Biochemist: An arginine sits beside an aspartate on an otherwise largely greasy stretch of our target, a DUF1858 domain-containing protein from Oscillospiraceae.

The target sequence is MKYNSQTKLTDILAEYPWLPEELIKLDSRFKIVNTPIGKMMIKNATLADLSEKAGLSTDELLQKLREMVDRHNGI

The starting 92-residue minibinder is MTKKEKKYKVPEKHQENVDDLEEFLKTKKDMEKKVKENRKLGKEGKLSPEEAYKASIGIIIDAVLIGILDNYGDELKEVVKELKEERKKKNN

Folding the sequences together gives this model.
């Protein structure tokens, strides 16, 4: 992955369009990001923002994201 | 029956999601606690591979939702208030 702390969440979701649906299956509250207001609310979120809320480094966050992608692709 | 479990609405205006938004607003502290706990458990290696995977996904989900609440929580509270007032008039 060529992502860093300044990468936008929306860019990641655009590269992996299946990802929001997988997340919603695990927590239905995540469906808010599919609403028009939810899409506006996440528009400017970066990996740095997510790392701060998750209590993880950007590298740790990317490792978790890569694992999700590998599982989806690895069947 | 509890509103916390589900509040299905037709996709359209924000009315369809008012109960979900209200529940969402209440859960911020709980999500922050869960993120911290899940991160700690994952680092300690106490989870099975499947449990560790689900905990990792849960951390990502909660981080997104917490970020929304930190940036837009006050706006969402006003939206919920307005939609609830509108729903009251409908039930009249």
């Amino acid at each position: 992955m060529k992502y860093n702390s300044q990468t936008k969440l929306t860019d990641i979701l655009a590269e992996y369009p299946w990802l929001p649906e997988e997340l919603i299956k695990l927590d239905s509250r995540f469906k808010i990001v599919n609403t028009p207001i939810g899409k506006m609310m996440i528009k400017n979120a970066t990996l740095a923002d997510l790392s701060e809320k998750a209590g993880l480094s950007t590298d740790e966050l990317l490792q978790k994201l890569r694992e999700m992608v590998d599982r989806h692709n690895g069947i | 029956m509890t509103k916390k479990e589900k509040k299905y609405k037709v996709p359209e205006k924000h009315q369809e999601n008012v109960d979900d938004l209200e529940e969402f607003l209440k859960t911020k502290k709980d999500m922050e606690k869960k993120v911290k706990e899940n991160r700690k458990l994952g680092k300690e290696g106490k989870l099975s591979p499947e449990e560790a995977y689900k905990a990792s996904i849960g951390i990502i989900i909660d981080a997104v939702l917490i970020g929304i609440l930190d940036n837009y929580g006050d706006e969402l509270k006003e939206v919920v208030k307005e939609l609830k007032e509108e729903r009251k008039k409908k039930n009249n």

How is each binder mutation judged?

Structural biologist: Against the best design so far. Every structure and binding outcome here comes from computation, with nothing measured.

Biochemist: Binder Asp62 forms a salt bridge with that arginine, target Arg29, close to target Asp27. Would p.Asp62Asn hurt the binder's grip?

Structural biologist: No, predicted binding holds steady. Asn62 hydrogen-bonds to the arginine, so relief from the neighbouring negative charge may offset the lost bridge. We keep the starting design.

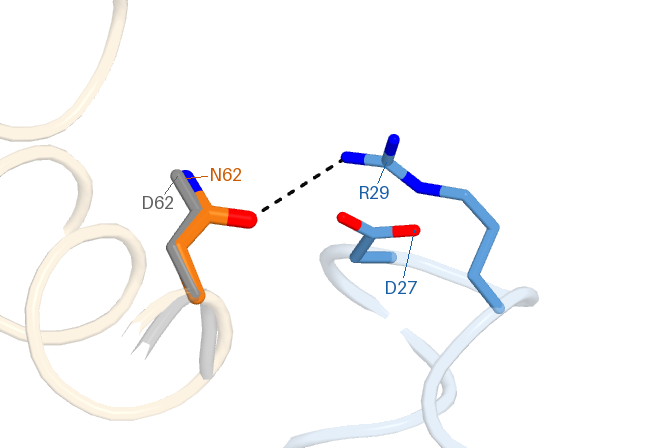
Binder p.Asp62Asn beside target Asp27 and Arg29, with the old side chain gray, the new orange and target residues blue. The close-ups each come from a single predicted structure, whose polar contacts are dashed; a bond that most other predictions lack is treated as absent in the text.

Biochemist: Binder Ser56 touches and hydrogen-bonds to target Lys64. Is p.Ser56Trp something I'd regret ordering?

Structural biologist: Not really; modelled binding is unchanged. Tryptophan rests against the lysine without that hydrogen bond, apparently an even trade, and isn't kept.

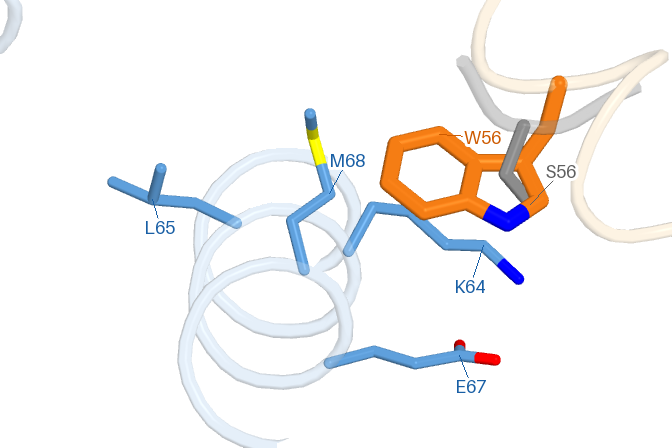
Binder p.Ser56Trp with target Lys64, Leu65, Glu67 and Met68.

Biochemist: In binder helix 3, Ile61 nestles against target Leu23, Asp27 and Phe30, while Ile66 grazes target Lys53. Does p.Ile61Tyr + p.Ile66Gln hold on as well?

Structural biologist: No, it is predicted to hold far less well, and is dropped. No reliable pose emerges. Tyrosine may be too bulky there, but either mutation could be responsible.

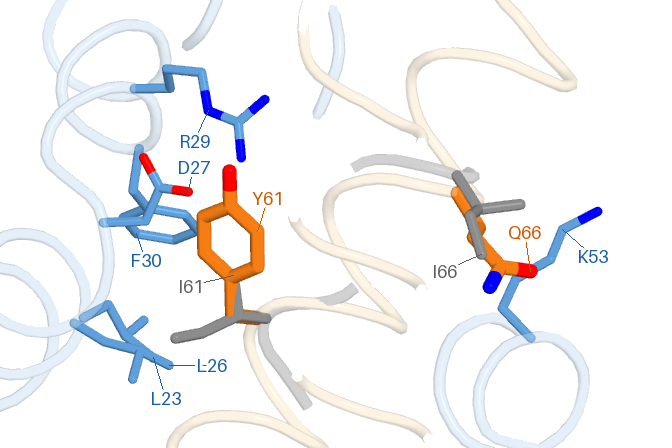
Binder p.Ile61Tyr + p.Ile66Gln with target Leu23, Asp27, Phe30 and Lys53.

Biochemist: Binder Phe24, Ser56 and Ile60 meet target Ile32, Lys64 and Leu61, respectively. Should I expect p.Phe24Ile + p.Ser56Glu + p.Ile60Val to boost binding?

Structural biologist: No, expect no change. The smaller hydrophobes keep their partners and Glu56 pairs with target Lys64, but binder helix 2 loses some packing, perhaps cancelling any gain. The start stays.

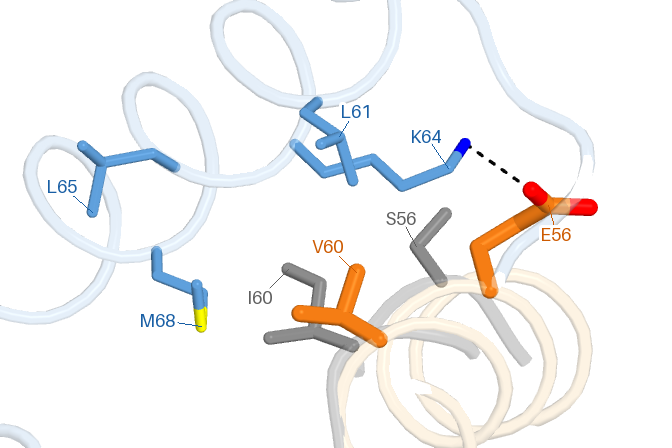
Binder p.Ser56Glu + p.Ile60Val with target Leu61 and Lys64.

Biochemist: Binder Tyr53 lies against target Glu67, Met68 and Arg71, and binder Leu65 against target Arg29 and Phe30. Will p.Tyr53Leu + p.Leu65Gly engage the target more strongly?

Structural biologist: No, less strongly in the prediction, so we leave it. The pose is uncertain, though glycine could plausibly cost both packing and helix stability.

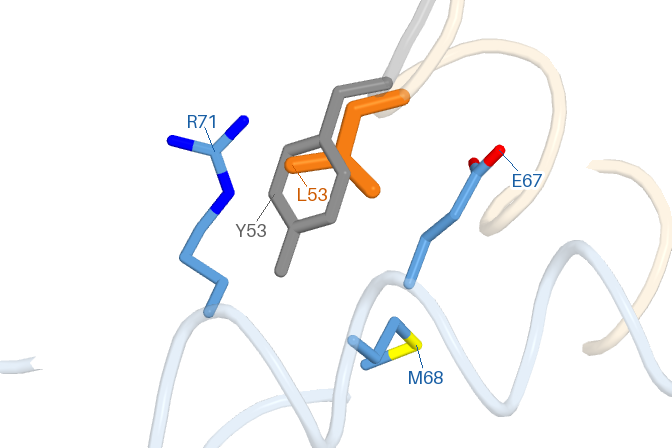
Binder p.Tyr53Leu with target Glu67, Met68 and Arg71.

Biochemist: Binder Arg39 contacts the target's Gly55–Leu56 loop, hydrogen-bonding to its backbone, and binder Ile61 sits against target Phe30. Would p.Arg39Trp + p.Ile61Tyr hurt the grip?

Structural biologist: Yes, predicted binding weakens greatly, with no dependable pose, and the pair is discarded. Both rounds containing Tyr61 fare badly, which casts suspicion on it without isolating it.

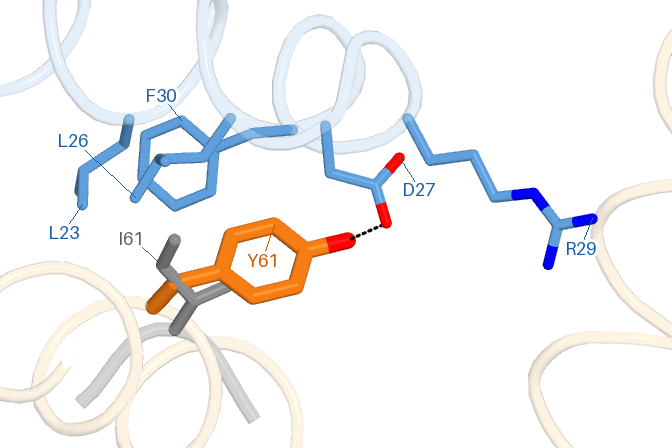
Binder p.Ile61Tyr with target Leu23, Asp27 and Phe30.

Biochemist: Binder Tyr53 covers the patch around target Met68, and binder Leu76 touches target Met41. Would I regret ordering p.Tyr53Met + p.Leu76Met?

Structural biologist: Not really; computed binding is about the same. Both methionines preserve the contacts, suggesting that flexible hydrophobes suffice here. We stay with the start.

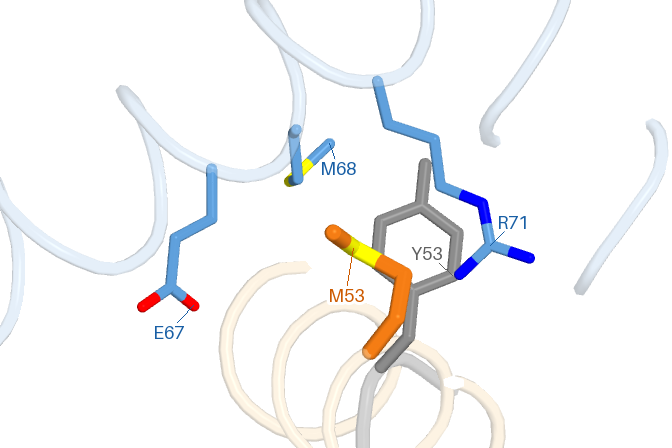
Binder p.Tyr53Met with target Glu67, Met68 and Arg71.

Biochemist: Does p.Tyr53Leu alone, on that same patch, hold on as well as before?

Structural biologist: Yes, just as well in the model, though it isn't adopted. Leu53 keeps target Glu67 and Arg71, while binder Ile60 picks up target Met68. That points to p.Leu65Gly as the likely liability in the earlier pair.

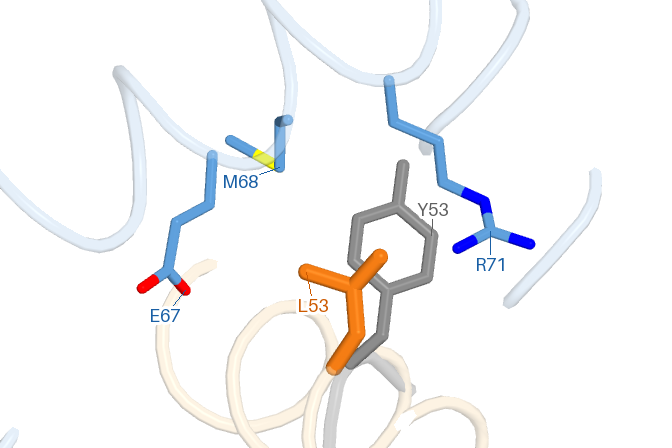
Binder p.Tyr53Leu beside target Glu67, Met68 and Arg71.

Biochemist: Gly67, in binder helix 3, hardly reaches target Lys53. Should I expect a boost from p.Gly67Trp?

Structural biologist: Yes, a boost is predicted. Tryptophan spreads across target Asn44, Ala45, Asp49 and Lys53, probably burying surface that glycine leaves open. This becomes the best design so far.

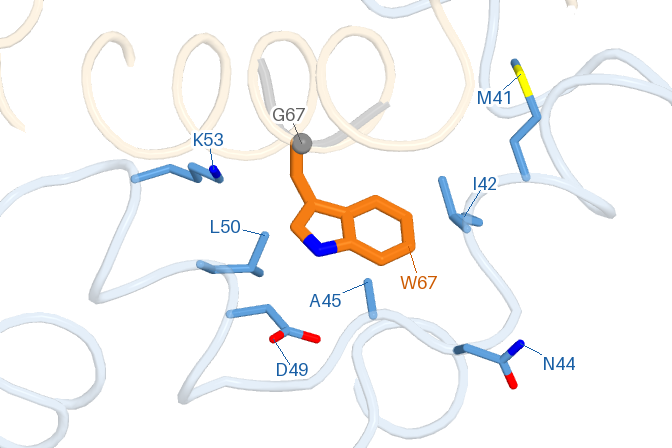
Binder p.Gly67Trp with target Asn44, Ala45, Asp49 and Lys53.

Biochemist: Binder Phe24 touches target Ile32, binder Ile57 touches target Leu26 and Met68, and binder Asp62 pairs with target Arg29. Will p.Phe24Leu + p.Ile57Ala + p.Asp62Asn engage more strongly?

Structural biologist: Yes, far more strongly by prediction, and all three carry forward. Leu24 reaches target Arg29 as well as Ile32, and Ala57 retains target Met68. The arginine also hydrogen-bonds to binder Asn62, leans on binder Glu23 and bridges to binder Asp30. Smaller side chains may let the helices settle around it, but no single mutation earns the credit.

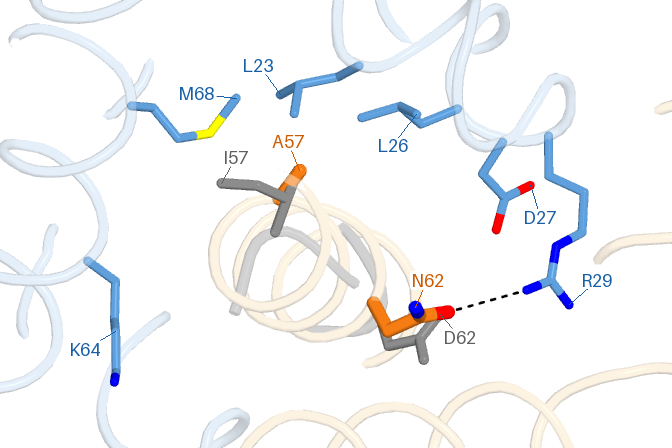
Binder p.Ile57Ala + p.Asp62Asn with target Leu26, Asp27, Arg29 and Met68.

Biochemist: Lys7 and Pro11, in binder helix 1, make no lasting target contact. Would p.Lys7Ile + p.Pro11Leu hurt the grip?

Structural biologist: No, it improves the predicted grip, and both join the best design so far. They gather with binder Val10 around target Ile37, probably shielding that hydrophobe from water. Replacing proline may also steady the helix, but their contributions can't be separated.

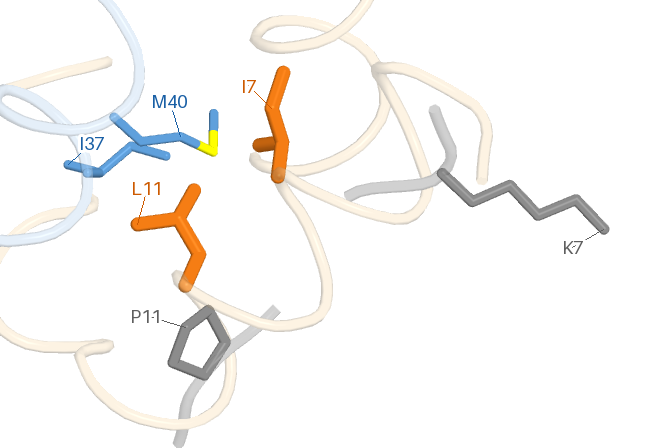
Binder p.Lys7Ile + p.Pro11Leu near target Ile37 and Met40, with the old binder laid onto the new pose.

Biochemist: Binder Ile60 now rests on target Leu65. Is p.Ile60Ala an order I'd regret?

Structural biologist: Not really; expected binding is unchanged. Alanine makes no persistent contact, so that packing seems dispensable. Isoleucine stays nonetheless.

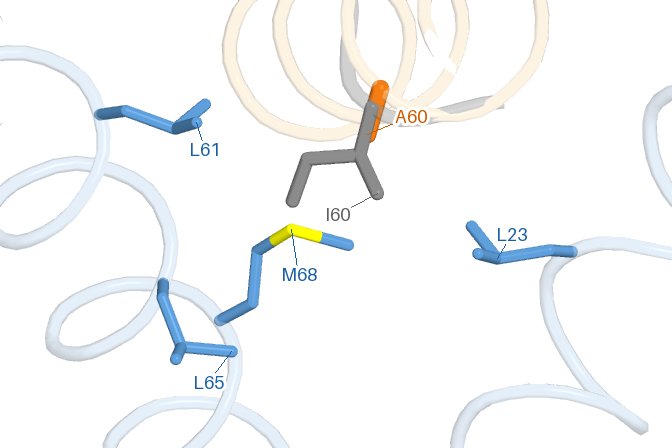
Binder p.Ile60Ala with target Leu23, Leu61, Leu65 and Met68.

Biochemist: Binder Val35 and Arg39 contact the target's Ala54–Leu56 stretch, and binder Leu65 touches target Arg29. Does p.Val35Glu + p.Arg39Trp + p.Leu65Gln still hold on as well?

Structural biologist: No, its modelled hold is far weaker, so it is set aside. Glu35 and Gln65 only skim the target, Trp39 loses contact, and binder Leu24 and Asp30 let go of target Arg29. Putting polar groups at hydrophobic contacts may be the cost, though the tryptophan could contribute.

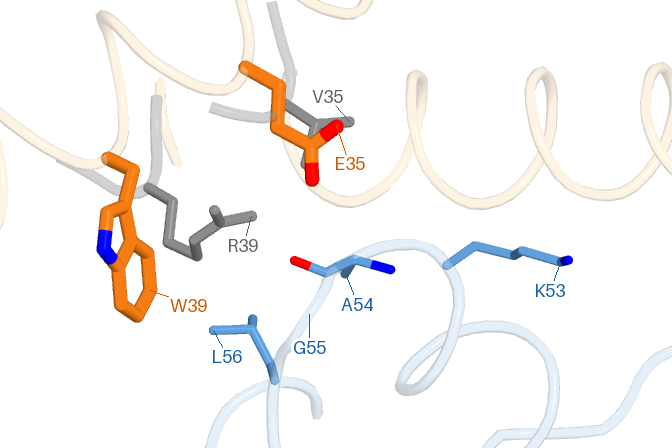
Binder p.Val35Glu + p.Arg39Trp with target Ala54, Gly55 and Leu56.

Biochemist: Binder Asn17 touches target Thr35, binder Thr27 hydrogen-bonds to target Arg29, and binder Trp67 covers target Ala45, Asp49 and Lys53. Should p.Asn17Ile + p.Thr27Gln + p.Trp67His boost binding?

Structural biologist: No, expect no change. Ile17 adds target Ile32, Gln27 keeps the hydrogen bond, and His67 covers target Ala45, Asp49 and Leu50, so a smaller ring may serve. None is retained.

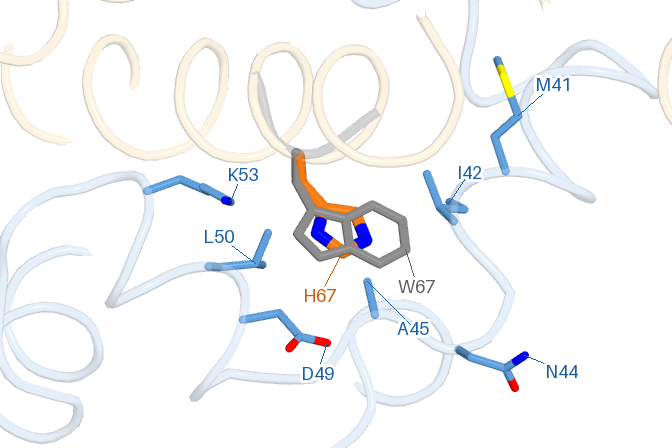
Binder p.Trp67His with target Ala45, Asp49, Leu50 and Lys53.

Biochemist: Binder Arg39 hydrogen-bonds to the backbone of target Ala54. Will p.Arg39Asn engage more strongly?

Structural biologist: No, about as strongly in the prediction, so arginine remains. Asparagine makes the same backbone bond and still touches target Leu56, suggesting that the charge is unnecessary.

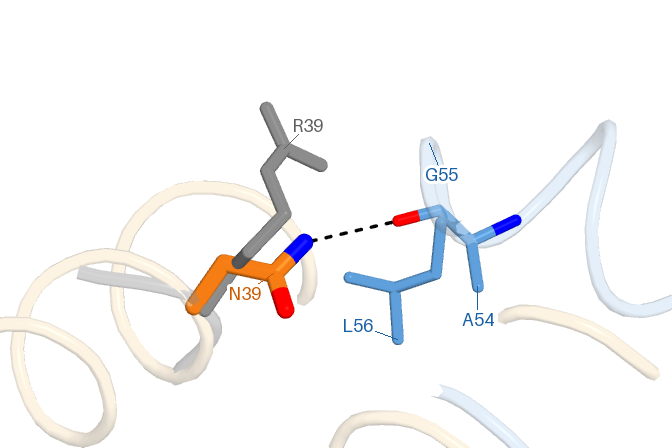
Binder p.Arg39Asn with target Ala54, Gly55 and Leu56.

Biochemist: Binder Asp20 pairs with target Lys31, binder Lys34 sits near the similarly charged target Arg29, and binder Ile60 meets target Leu65. Would p.Asp20His + p.Lys34Arg + p.Ile60Val hurt the grip?

Structural biologist: No, computed binding holds steady. His20 gives up the salt bridge and touches target Ile32, Arg34 bridges to target Asp27 while still near the target arginine, and Val60 makes only glancing contact. Gains and losses may balance, and nothing carries forward.

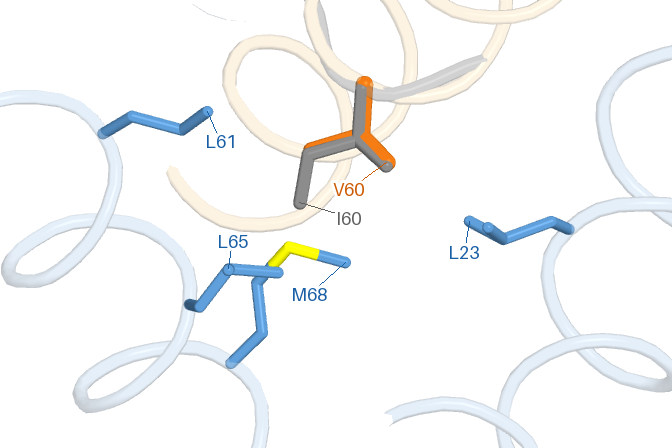
Binder p.Ile60Val with target Leu23, Leu61, Leu65 and Met68.

Biochemist: Binder Thr27 hydrogen-bonds to target Arg29, while binder Asp74 has no regular target partner. Would I regret p.Thr27Glu + p.Asp74Glu?

Structural biologist: Not really; predicted binding is unchanged, and neither is kept. Glu74 stays unengaged. Glu27 forms a salt bridge with the arginine, but binder Glu23 and Met31 lose their packing there, possibly offsetting it.

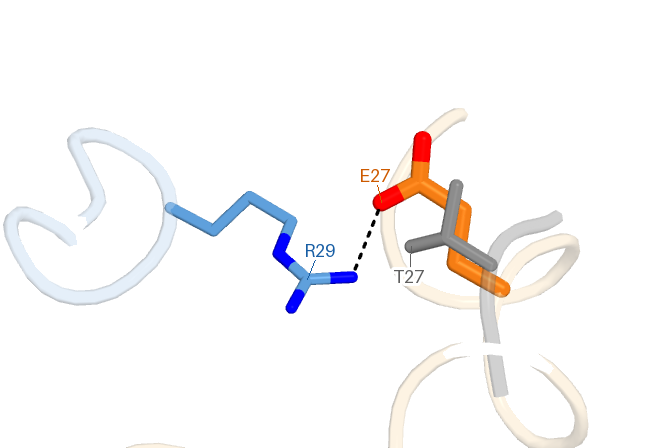
Binder p.Thr27Glu with target Arg29.

Biochemist: Which design ranks highest overall?

Structural biologist: The one carrying p.Lys7Ile + p.Pro11Leu + p.Phe24Leu + p.Ile57Ala + p.Asp62Asn + p.Gly67Trp. It is predicted to bind far better than the start, with a confidently modelled interface.

Its sequence is MTKKEKIYKVLEKHQENVDDLEELLKTKKDMEKKVKENRKLGKEGKLSPEEAYKASAGIIINAVLIWILDNYGDELKEVVKELKEERKKKNN

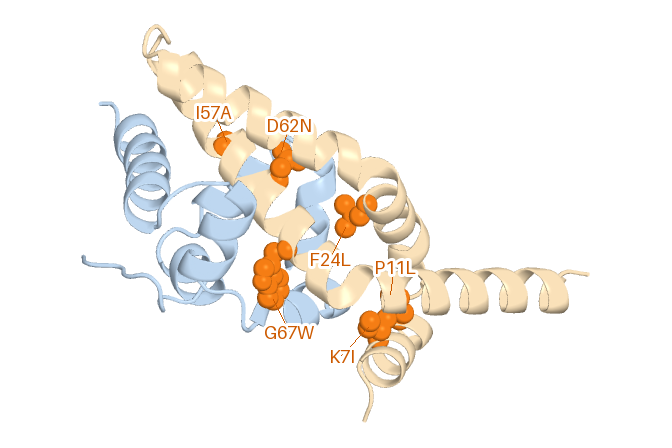
The final complex, with the target pale blue, the binder pale orange and side chains differing from the start as orange spheres.

Biochemist: So what does this target want from a binder?

Structural biologist: The predictions favor a hydrophobic face on binder helix 3, where Ile61, Val64, Leu65 and Ile68 meet the target around Arg29, Phe30 and Met41, plus a ring at binder position 67 over target Ala45 and Asp49. They favor aliphatic side chains at binder positions 7 and 11 against target Ile37. Binder Leu24, Ala57 and Asn62 do well as a set, with packing and polar partners surrounding target Arg29.

Binder positions 53, 56 and 60 tolerate the substitutions tried, and position 39 accepts either arginine or asparagine as a hydrogen-bond donor. The predictions argue against tyrosine at binder position 61, glycine or glutamine at 65, and glutamate at 35 with tryptophan at 39, although each of those warnings comes from combined mutations.